The target was a HEPN domain-containing protein with the sequence: MKEIRDFIEKAEKFLTTAEHALDIGDYDSCVSRSYYAMLFLAEAVLLTKGLTASSHKGVISLFGEHFVKTGIFERNLGKALNDAYDKRLVGDYGIGFTVTEEEARDLLETAQNFVQKLKNHLER

The starting design was an 81-residue minibinder: ESEAQRELRALIKQVEEYSASGKPSEAIVAEYVAKKKEIAEMVKEEEEEDKDKGEDLLFELALAIQDMALLVRLQKIKEQQ

A model of the two together, with the target as the first chain:
Amino acid sequence: MKEIRDFIEKAEKFLTTAEHALDIGDYDSCVSRSYYAMLFLAEAVLLTKGLTASSHKGVISLFGEHFVKTGIFERNLGKALNDAYDKRLVGDYGIGFTVTEEEARDLLETAQNFVQKLKNHLER
Amino acid sequence: ESEAQRELRALIKQVEEYSASGKPSEAIVAEYVAKKKEIAEMVKEEEEEDKDKGEDLLFELALAIQDMALLVRLQKIKEQQ
């Protein structure tokens, strides 16, 4: 229970930071923070089944298997997490690659929805 | 645990210590960005098991560097006041 609550708190804090990053034009930080927020909530729901993983890929795979294939969450939430994982390194700090405002805003909105849906599940 | 993973954990700790108690600067941010790029090449050549963990740690290091860069930005704003 405490660890699940800690994951939720971290995710909400990361989303708040992501919003501020978006507002000041730091699109790389917005993307990174949005992805981590999703990952923290995936870890939180996995703990309700006593599941953990030692890698991000492991967390995402277990989430798909135990919460998406089972019908607990819609397939679009599983796709959203996978897509965010694939994009997690796009905004690598100091590389000069450009993440657009639209791309950062889209991921932030996706992460906010993902976090809310998983939080609602955890409150039941 | 690979040598890249051990070095990544050390770099993460160093960046976090700079943010907490040091005086980070644009030069220090750039130094750790360069170190991250060098290790990223090492991670690409590792076996899949080590590569996945190395990529996770690279992302964690990137996040730590972003936090340090934010502190540098805030310090510059304070100095202008």

The site comprised helical target residues, including Ser32, Arg33, Tyr36 and Arg88, and loops bearing Ser55 and Leu89 to Ile95. The binder's third helix supplied most contacts, while its second reached target Asp92, Tyr93 and Ile95. All structures and binding effects described here were computed, and none is an experimental finding. Each mutant was built on, and compared with, the best design so far, called the incumbent.

## Mutant 1

K53H, E55W and D56V altered the third helix. Lys53 had grazed target Ser54, Glu55 had paired with target Arg88, and Asp56 had rested against target Ser55 and His56, hydrogen-bonding to the latter's backbone. The mutant was predicted to bind less avidly than the incumbent. It could not be placed reliably, perhaps because two polar anchors had gone at once.

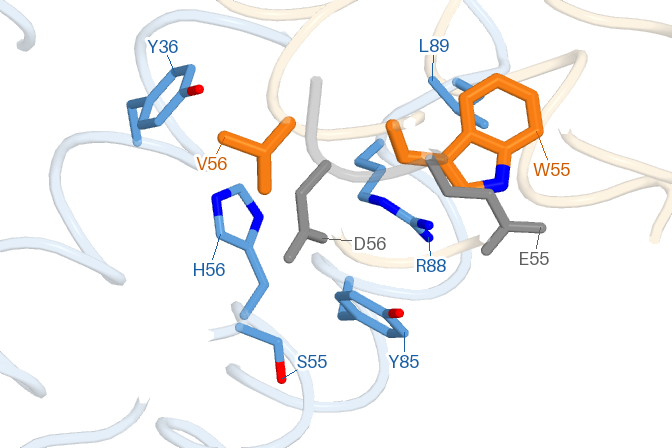
D56V and E55W overlaid on the earlier pose near target His56 and Arg88, with old side chains gray, new ones orange and target residues blue. Throughout, dashed lines are the polar contacts of just the one model drawn; the discussion ignores those that don't recur across predictions.

## Mutant 2

D56N alone changed the aspartate that bonded to the target's His56 backbone. It weakened the predicted interaction and left the pose uncertain. Asparagine is similar in size but neutral, suggesting that the charge mattered.

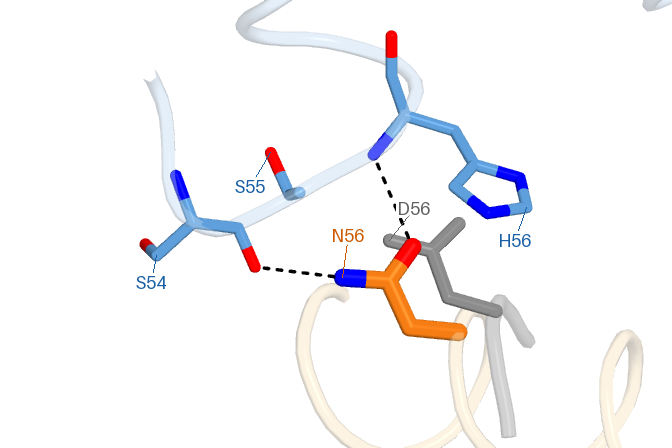
D56N beside target Ser54, Ser55 and His56.

## Mutant 3

V33Y, D56T and Q66L spanned both contacting helices. Val33 had touched target Tyr93, Asp56 had held target His56, and Gln66 had met target Ser29 and hydrogen-bonded to Ser32. Set against the incumbent, computed binding was inferior, with no dependable pose. Losing the carboxylate again was a plausible cause, though leucine also could not replace glutamine's hydrogen bond.

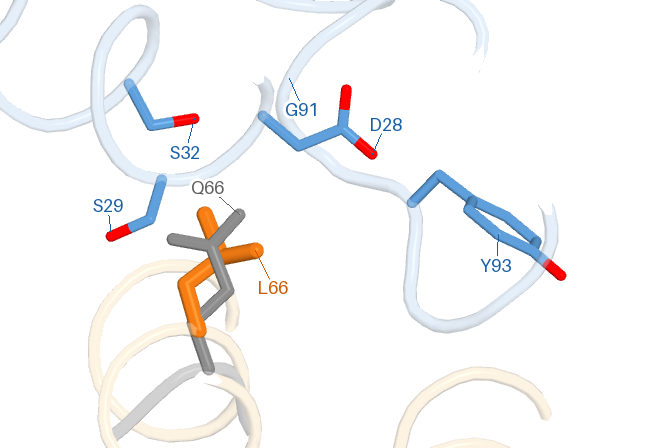
Q66L near target Asp28, Ser29 and Ser32.

## Mutant 4

D52F, F59I and L63V ran along the third helix. Asp52 had paired with target Lys57, Phe59 had nestled among target Ser32, Tyr35, Tyr36, Arg88 and Leu89, and Leu63 had met target Phe14, Arg33 and Tyr36. The mutant was expected to bind less tightly, and its placement was unresolved. Smaller, β-branched side chains may have underfilled the central hydrophobic patch.

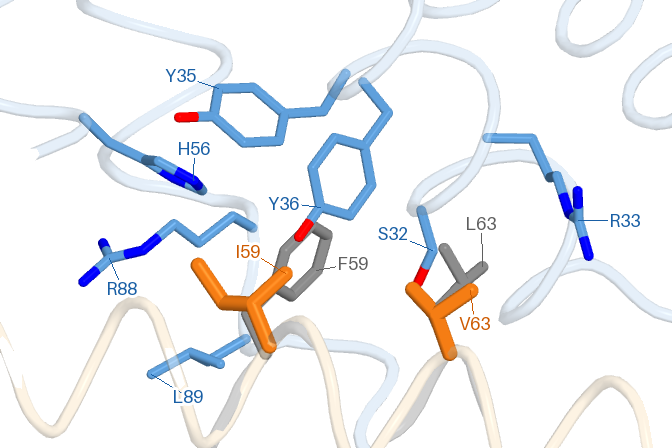
F59I and L63V overlaid on the earlier pose near target Arg33, Tyr35 and Tyr36.

## Mutant 5

F59Q, Q66Y and D67W replaced the pocket-filling phenylalanine, the glutamine bonded to target Ser32, and an aspartate paired with target Arg33. Together they weakened the modelled interaction. No credible pose emerged, and with three different kinds of contact disturbed, no single mutation could be blamed.

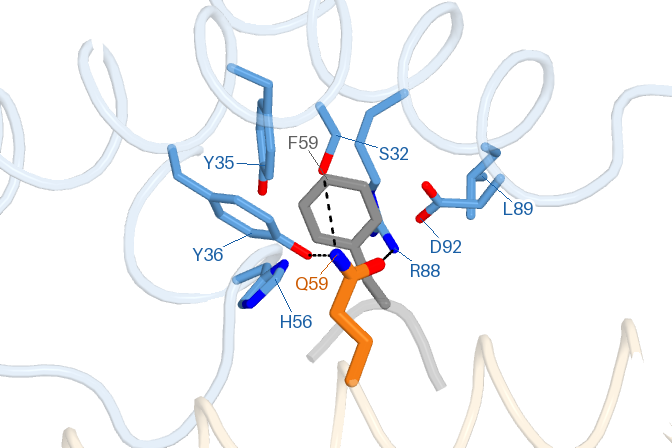
F59Q among target Tyr35, Tyr36, Arg88 and Leu89.

## Mutant 6

F59K, E60R and R73S changed the same phenylalanine, a glutamate skimming target Tyr36, and an arginine lying against target Ile24. Predicted binding was inferior to the incumbent's, again without a settled pose. Lysine probably suited neither the pocket's aromatic walls nor the positive charge of target Arg88.

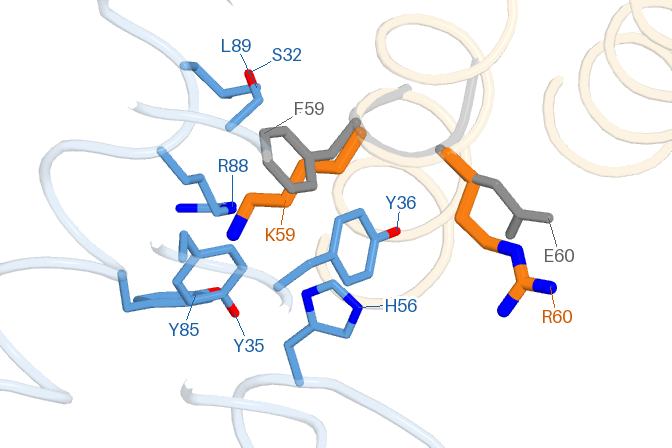
F59K and E60R overlaid on the earlier pose near target Tyr36 and Arg88.

## Mutant 7

K36M replaced a second-helix lysine that had formed a salt bridge with target Asp92. The mutant was predicted to bind far more avidly and became the incumbent.

Met36 lay against target Tyr93 and Ile95. Binder Ala40 and Leu58 also reached Tyr93, and binder Lys37 met target Asp92, while binder Val33 left Tyr93 and Glu55 lost its bridge to target Arg88. A flexible, nonpolar side chain apparently served this hydrophobic loop better than a charge, since exposed salt bridges often yield little after the cost of shedding water.

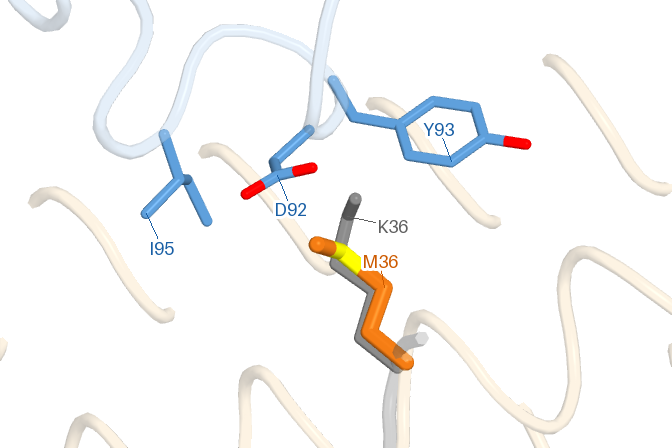
K36M beside target Asp92, Tyr93 and Ile95.

## Mutant 8

F59S, R73H and L74Q changed the central phenylalanine and two residues at the fringe of target Ile24. They weakened the predicted interaction. Ser59 only brushed target Tyr36, Arg88 and Leu89, while His73 and Gln74 made glancing contacts. Binder Glu55 regained target Arg88, but Asp56 lost the salt bridge it had made there in the incumbent. The emptied pocket was the likeliest explanation.

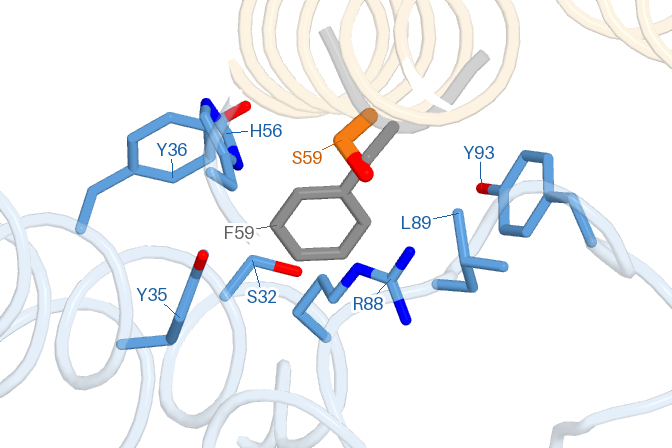
F59S among target Tyr35, Tyr36, Arg88 and Leu89.

## Mutant 9

K53L and L70D replaced a lysine grazing target Ser54 and a leucine resting on target Ile24. Computed binding was about the same, so the incumbent stayed. Leu53 gained contact with target Ser54 and Ser55, but Asp70 approached the like charge of target Asp26, and binder Gln66 lost its bond to target Ser32. Gains and losses may have cancelled.

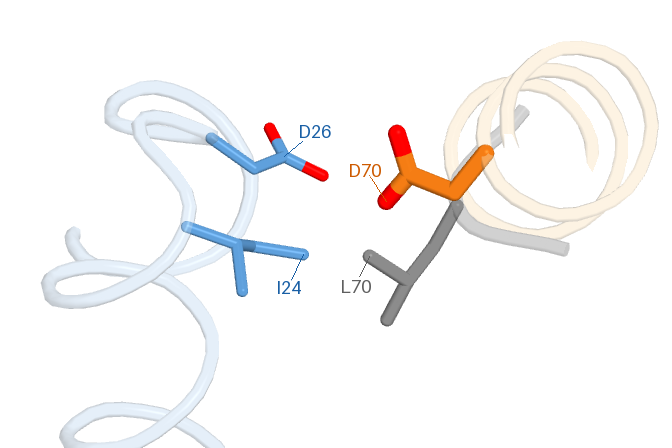
L70D near target Ile24 and Asp26.

## Mutant 10

D56Y and L70I altered the aspartate holding target His56 and Arg88, and the leucine on target Ile24. The mutant was expected to bind far less avidly and had no trustworthy pose. Exchanging a small anion for a bulky ring seemed the more disruptive mutation, though this pair could not establish that.

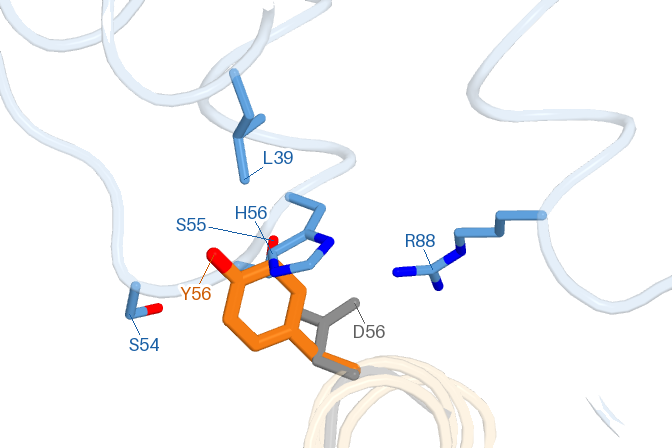
D56Y overlaid on the earlier pose near target Ser55, His56 and Arg88.

## Mutant 11

D52W and L70P changed an aspartate now only skirting target Lys57, and the same leucine. They weakened the modelled interaction. Trp52 lay along target Lys57, but Pro70 made no lasting contact, and binder Asp56 slipped from target Ser55. Proline lacks a backbone amide hydrogen and may have distorted the helix.

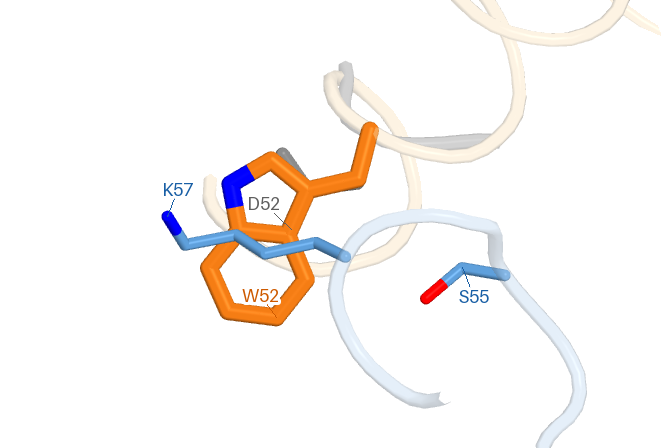
D52W beside target Ser55 and Lys57.

## Mutant 12

E55Q and F59V replaced a glutamate now touching target Leu89 and the neighboring pocket phenylalanine. Against the incumbent, predicted binding was inferior. Gln55 lost steady contact, and Val59 reached only target Tyr36 and Arg88. Hydrophobicity alone was probably insufficient without the ring's size and flat face.

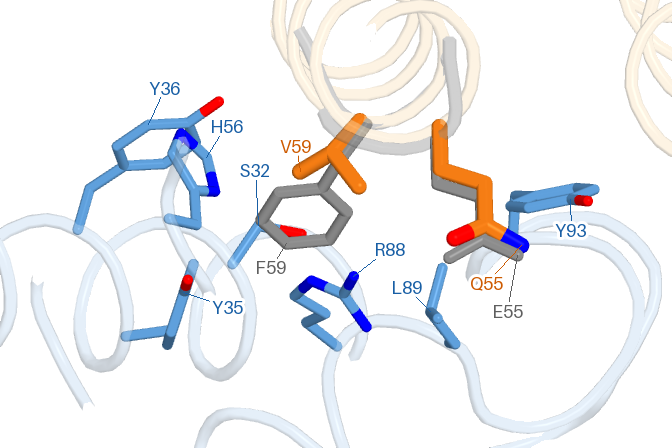
F59V and E55Q near target Tyr36, Arg88 and Leu89.

## Mutant 13

I77K changed a late third-helix residue with no persistent target contact. The mutant was predicted to bind about as well as the incumbent and was not retained. Lys77 likewise stayed clear of the target, consistent with a position outside the interface.

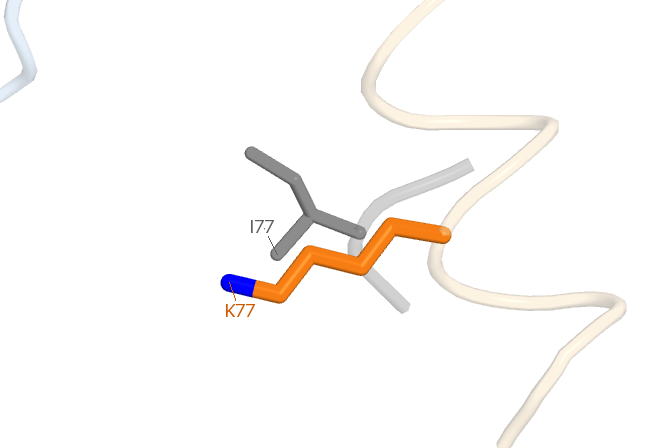
I77K with the old binder overlaid on the new pose, and no target residue close enough to draw.

## Mutant 14

Q66D replaced a glutamine that now touched target Asp28 and hydrogen-bonded to target Ser32 and the Gly94 backbone. It greatly weakened the predicted interaction, leaving no reliable pose. Aspartate is shorter, cannot donate side-chain hydrogen bonds, and would probably be repelled by target Asp28.

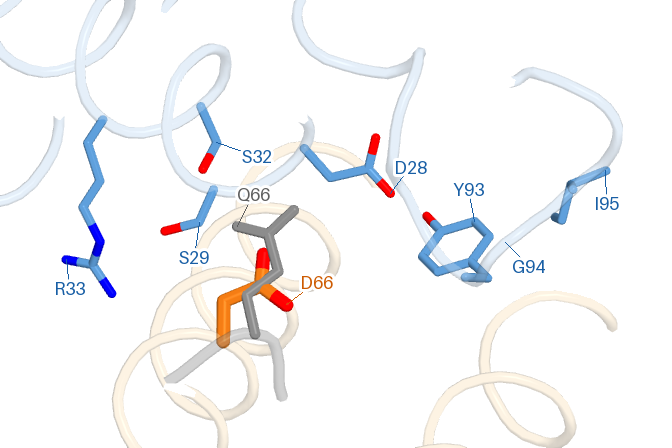
Q66D near target Asp28, Ser32 and Gly94.

## Mutant 15

D56Y, this time alone, replaced the aspartate bonded to target His56 and Arg88. Computed binding was far inferior to the incumbent's. Tyr56 touched target Ser54, Ser55 and His56 but kept neither the hydrogen bond nor the salt bridge. Binder Phe59 also shifted from target Ser32 and Tyr35 toward His56 and Tyr85. As with the earlier substitutions here, the results pointed to a need for a compact carboxylate.

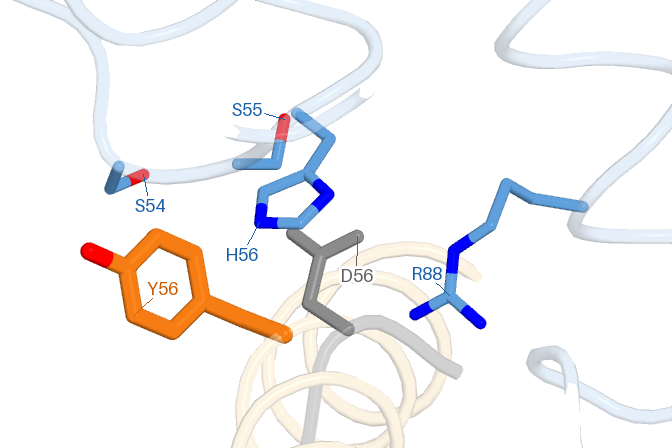
D56Y beside target Ser54, Ser55, His56 and Arg88.

## Mutant 16

V33I enlarged a second-helix valine now lying against target Ile95. The mutant was expected to bind about equally well, and the incumbent stood. Ile33 kept that contact, while binder Leu70 parted from target Ile24. The extra carbon apparently added little.

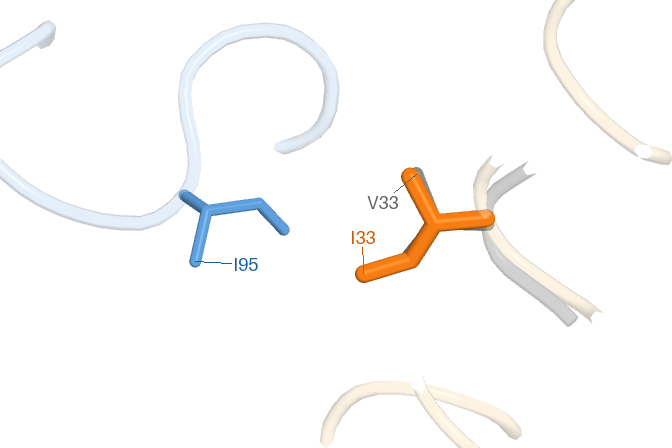
V33I beside target Ile95.

## Mutant 17

E60W and A62Q lay in the middle of the third helix. Glu60 had hydrogen-bonded through its backbone to target Tyr36, and Ala62 had touched target Tyr93 and Ile95. The pair strengthened the predicted interaction, giving a new incumbent.

Trp60 kept the backbone bond and lay against target Phe14 and Tyr36. Gln62 retained target Tyr93 and bonded to the backbone of target Arg88 and Gly94, although binder Met36 lost target Ile95. Either the added aromatic surface or the new hydrogen bonds could have been responsible.

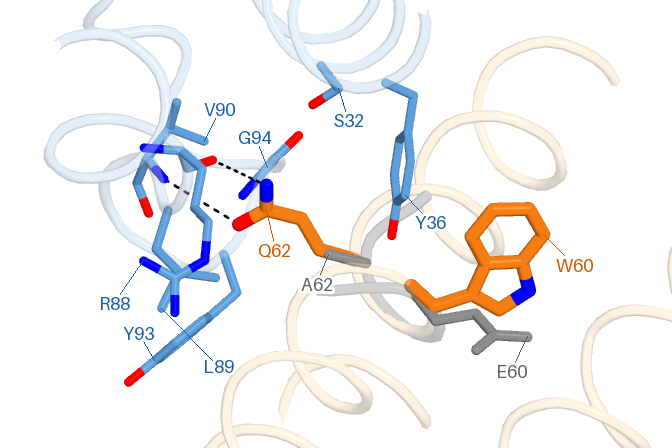
A62Q and E60W near target Tyr36, Arg88, Tyr93 and Gly94.

## Mutant 18

P24A, W60E and I77K changed a loop proline away from the target, the tryptophan against target Phe14 and Tyr36, and the noncontacting isoleucine. Predicted binding was superior, and the mutant became the incumbent.

Ala24 and Lys77 made no steady contact, and the restored Glu60 only grazed target Tyr36. Binder Gln62 gained a hydrogen bond to target Ser32, while binder Leu63 lost target Phe14. These contacts did not clearly explain the gain, but the tryptophan appeared dispensable.

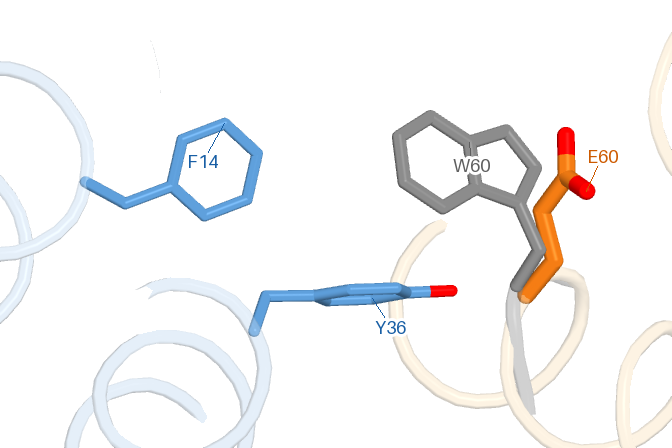
W60E near target Phe14 and Tyr36.

## The resulting design

Mutant 18 was the best overall, carrying P24A, K36M, A62Q and I77K: ESEAQRELRALIKQVEEYSASGKASEAIVAEYVAKMKEIAEMVKEEEEEDKDKGEDLLFELQLAIQDMALLVRLQKKKEQQ

It was predicted to bind far better than the starting design, with a confidently modelled interface.

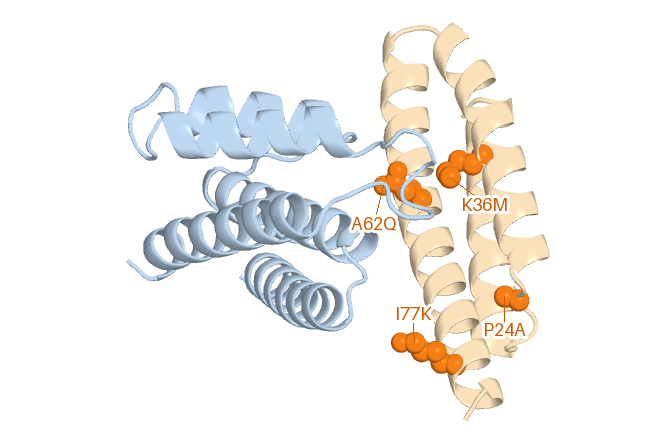
The final complex, with the target pale blue, the binder pale orange, and side chains differing from the start as orange spheres.

## What the target favored

The predictions favored a core along the binder's third helix: a small acid at 56 for target His56 and Arg88, an aromatic ring at 59 for the pocket around target Tyr35, Tyr36 and Leu89, and a neutral amide at 66 for target Ser32. Every mutant altering one of these fared worse, although Phe59 was never changed alone. Binder Leu63 and Asp67 supported this core with nonpolar contact to target Tyr36 and a salt bridge to target Arg33.

Against the target's Tyr93 to Ile95 loop, the models preferred methionine to lysine at binder position 36, the only gain traced to one mutation, and accepted valine or isoleucine at 33. Glutamine at 62, bonding to target Ser32 and the backbone of Arg88 and Val90, also looked favorable but was never isolated.

The changes to avoid, on these predictions, were removing the charge at 56, placing small or polar residues at 59, putting an acid at 66 beside target Asp28, and probably introducing proline into the contact helix.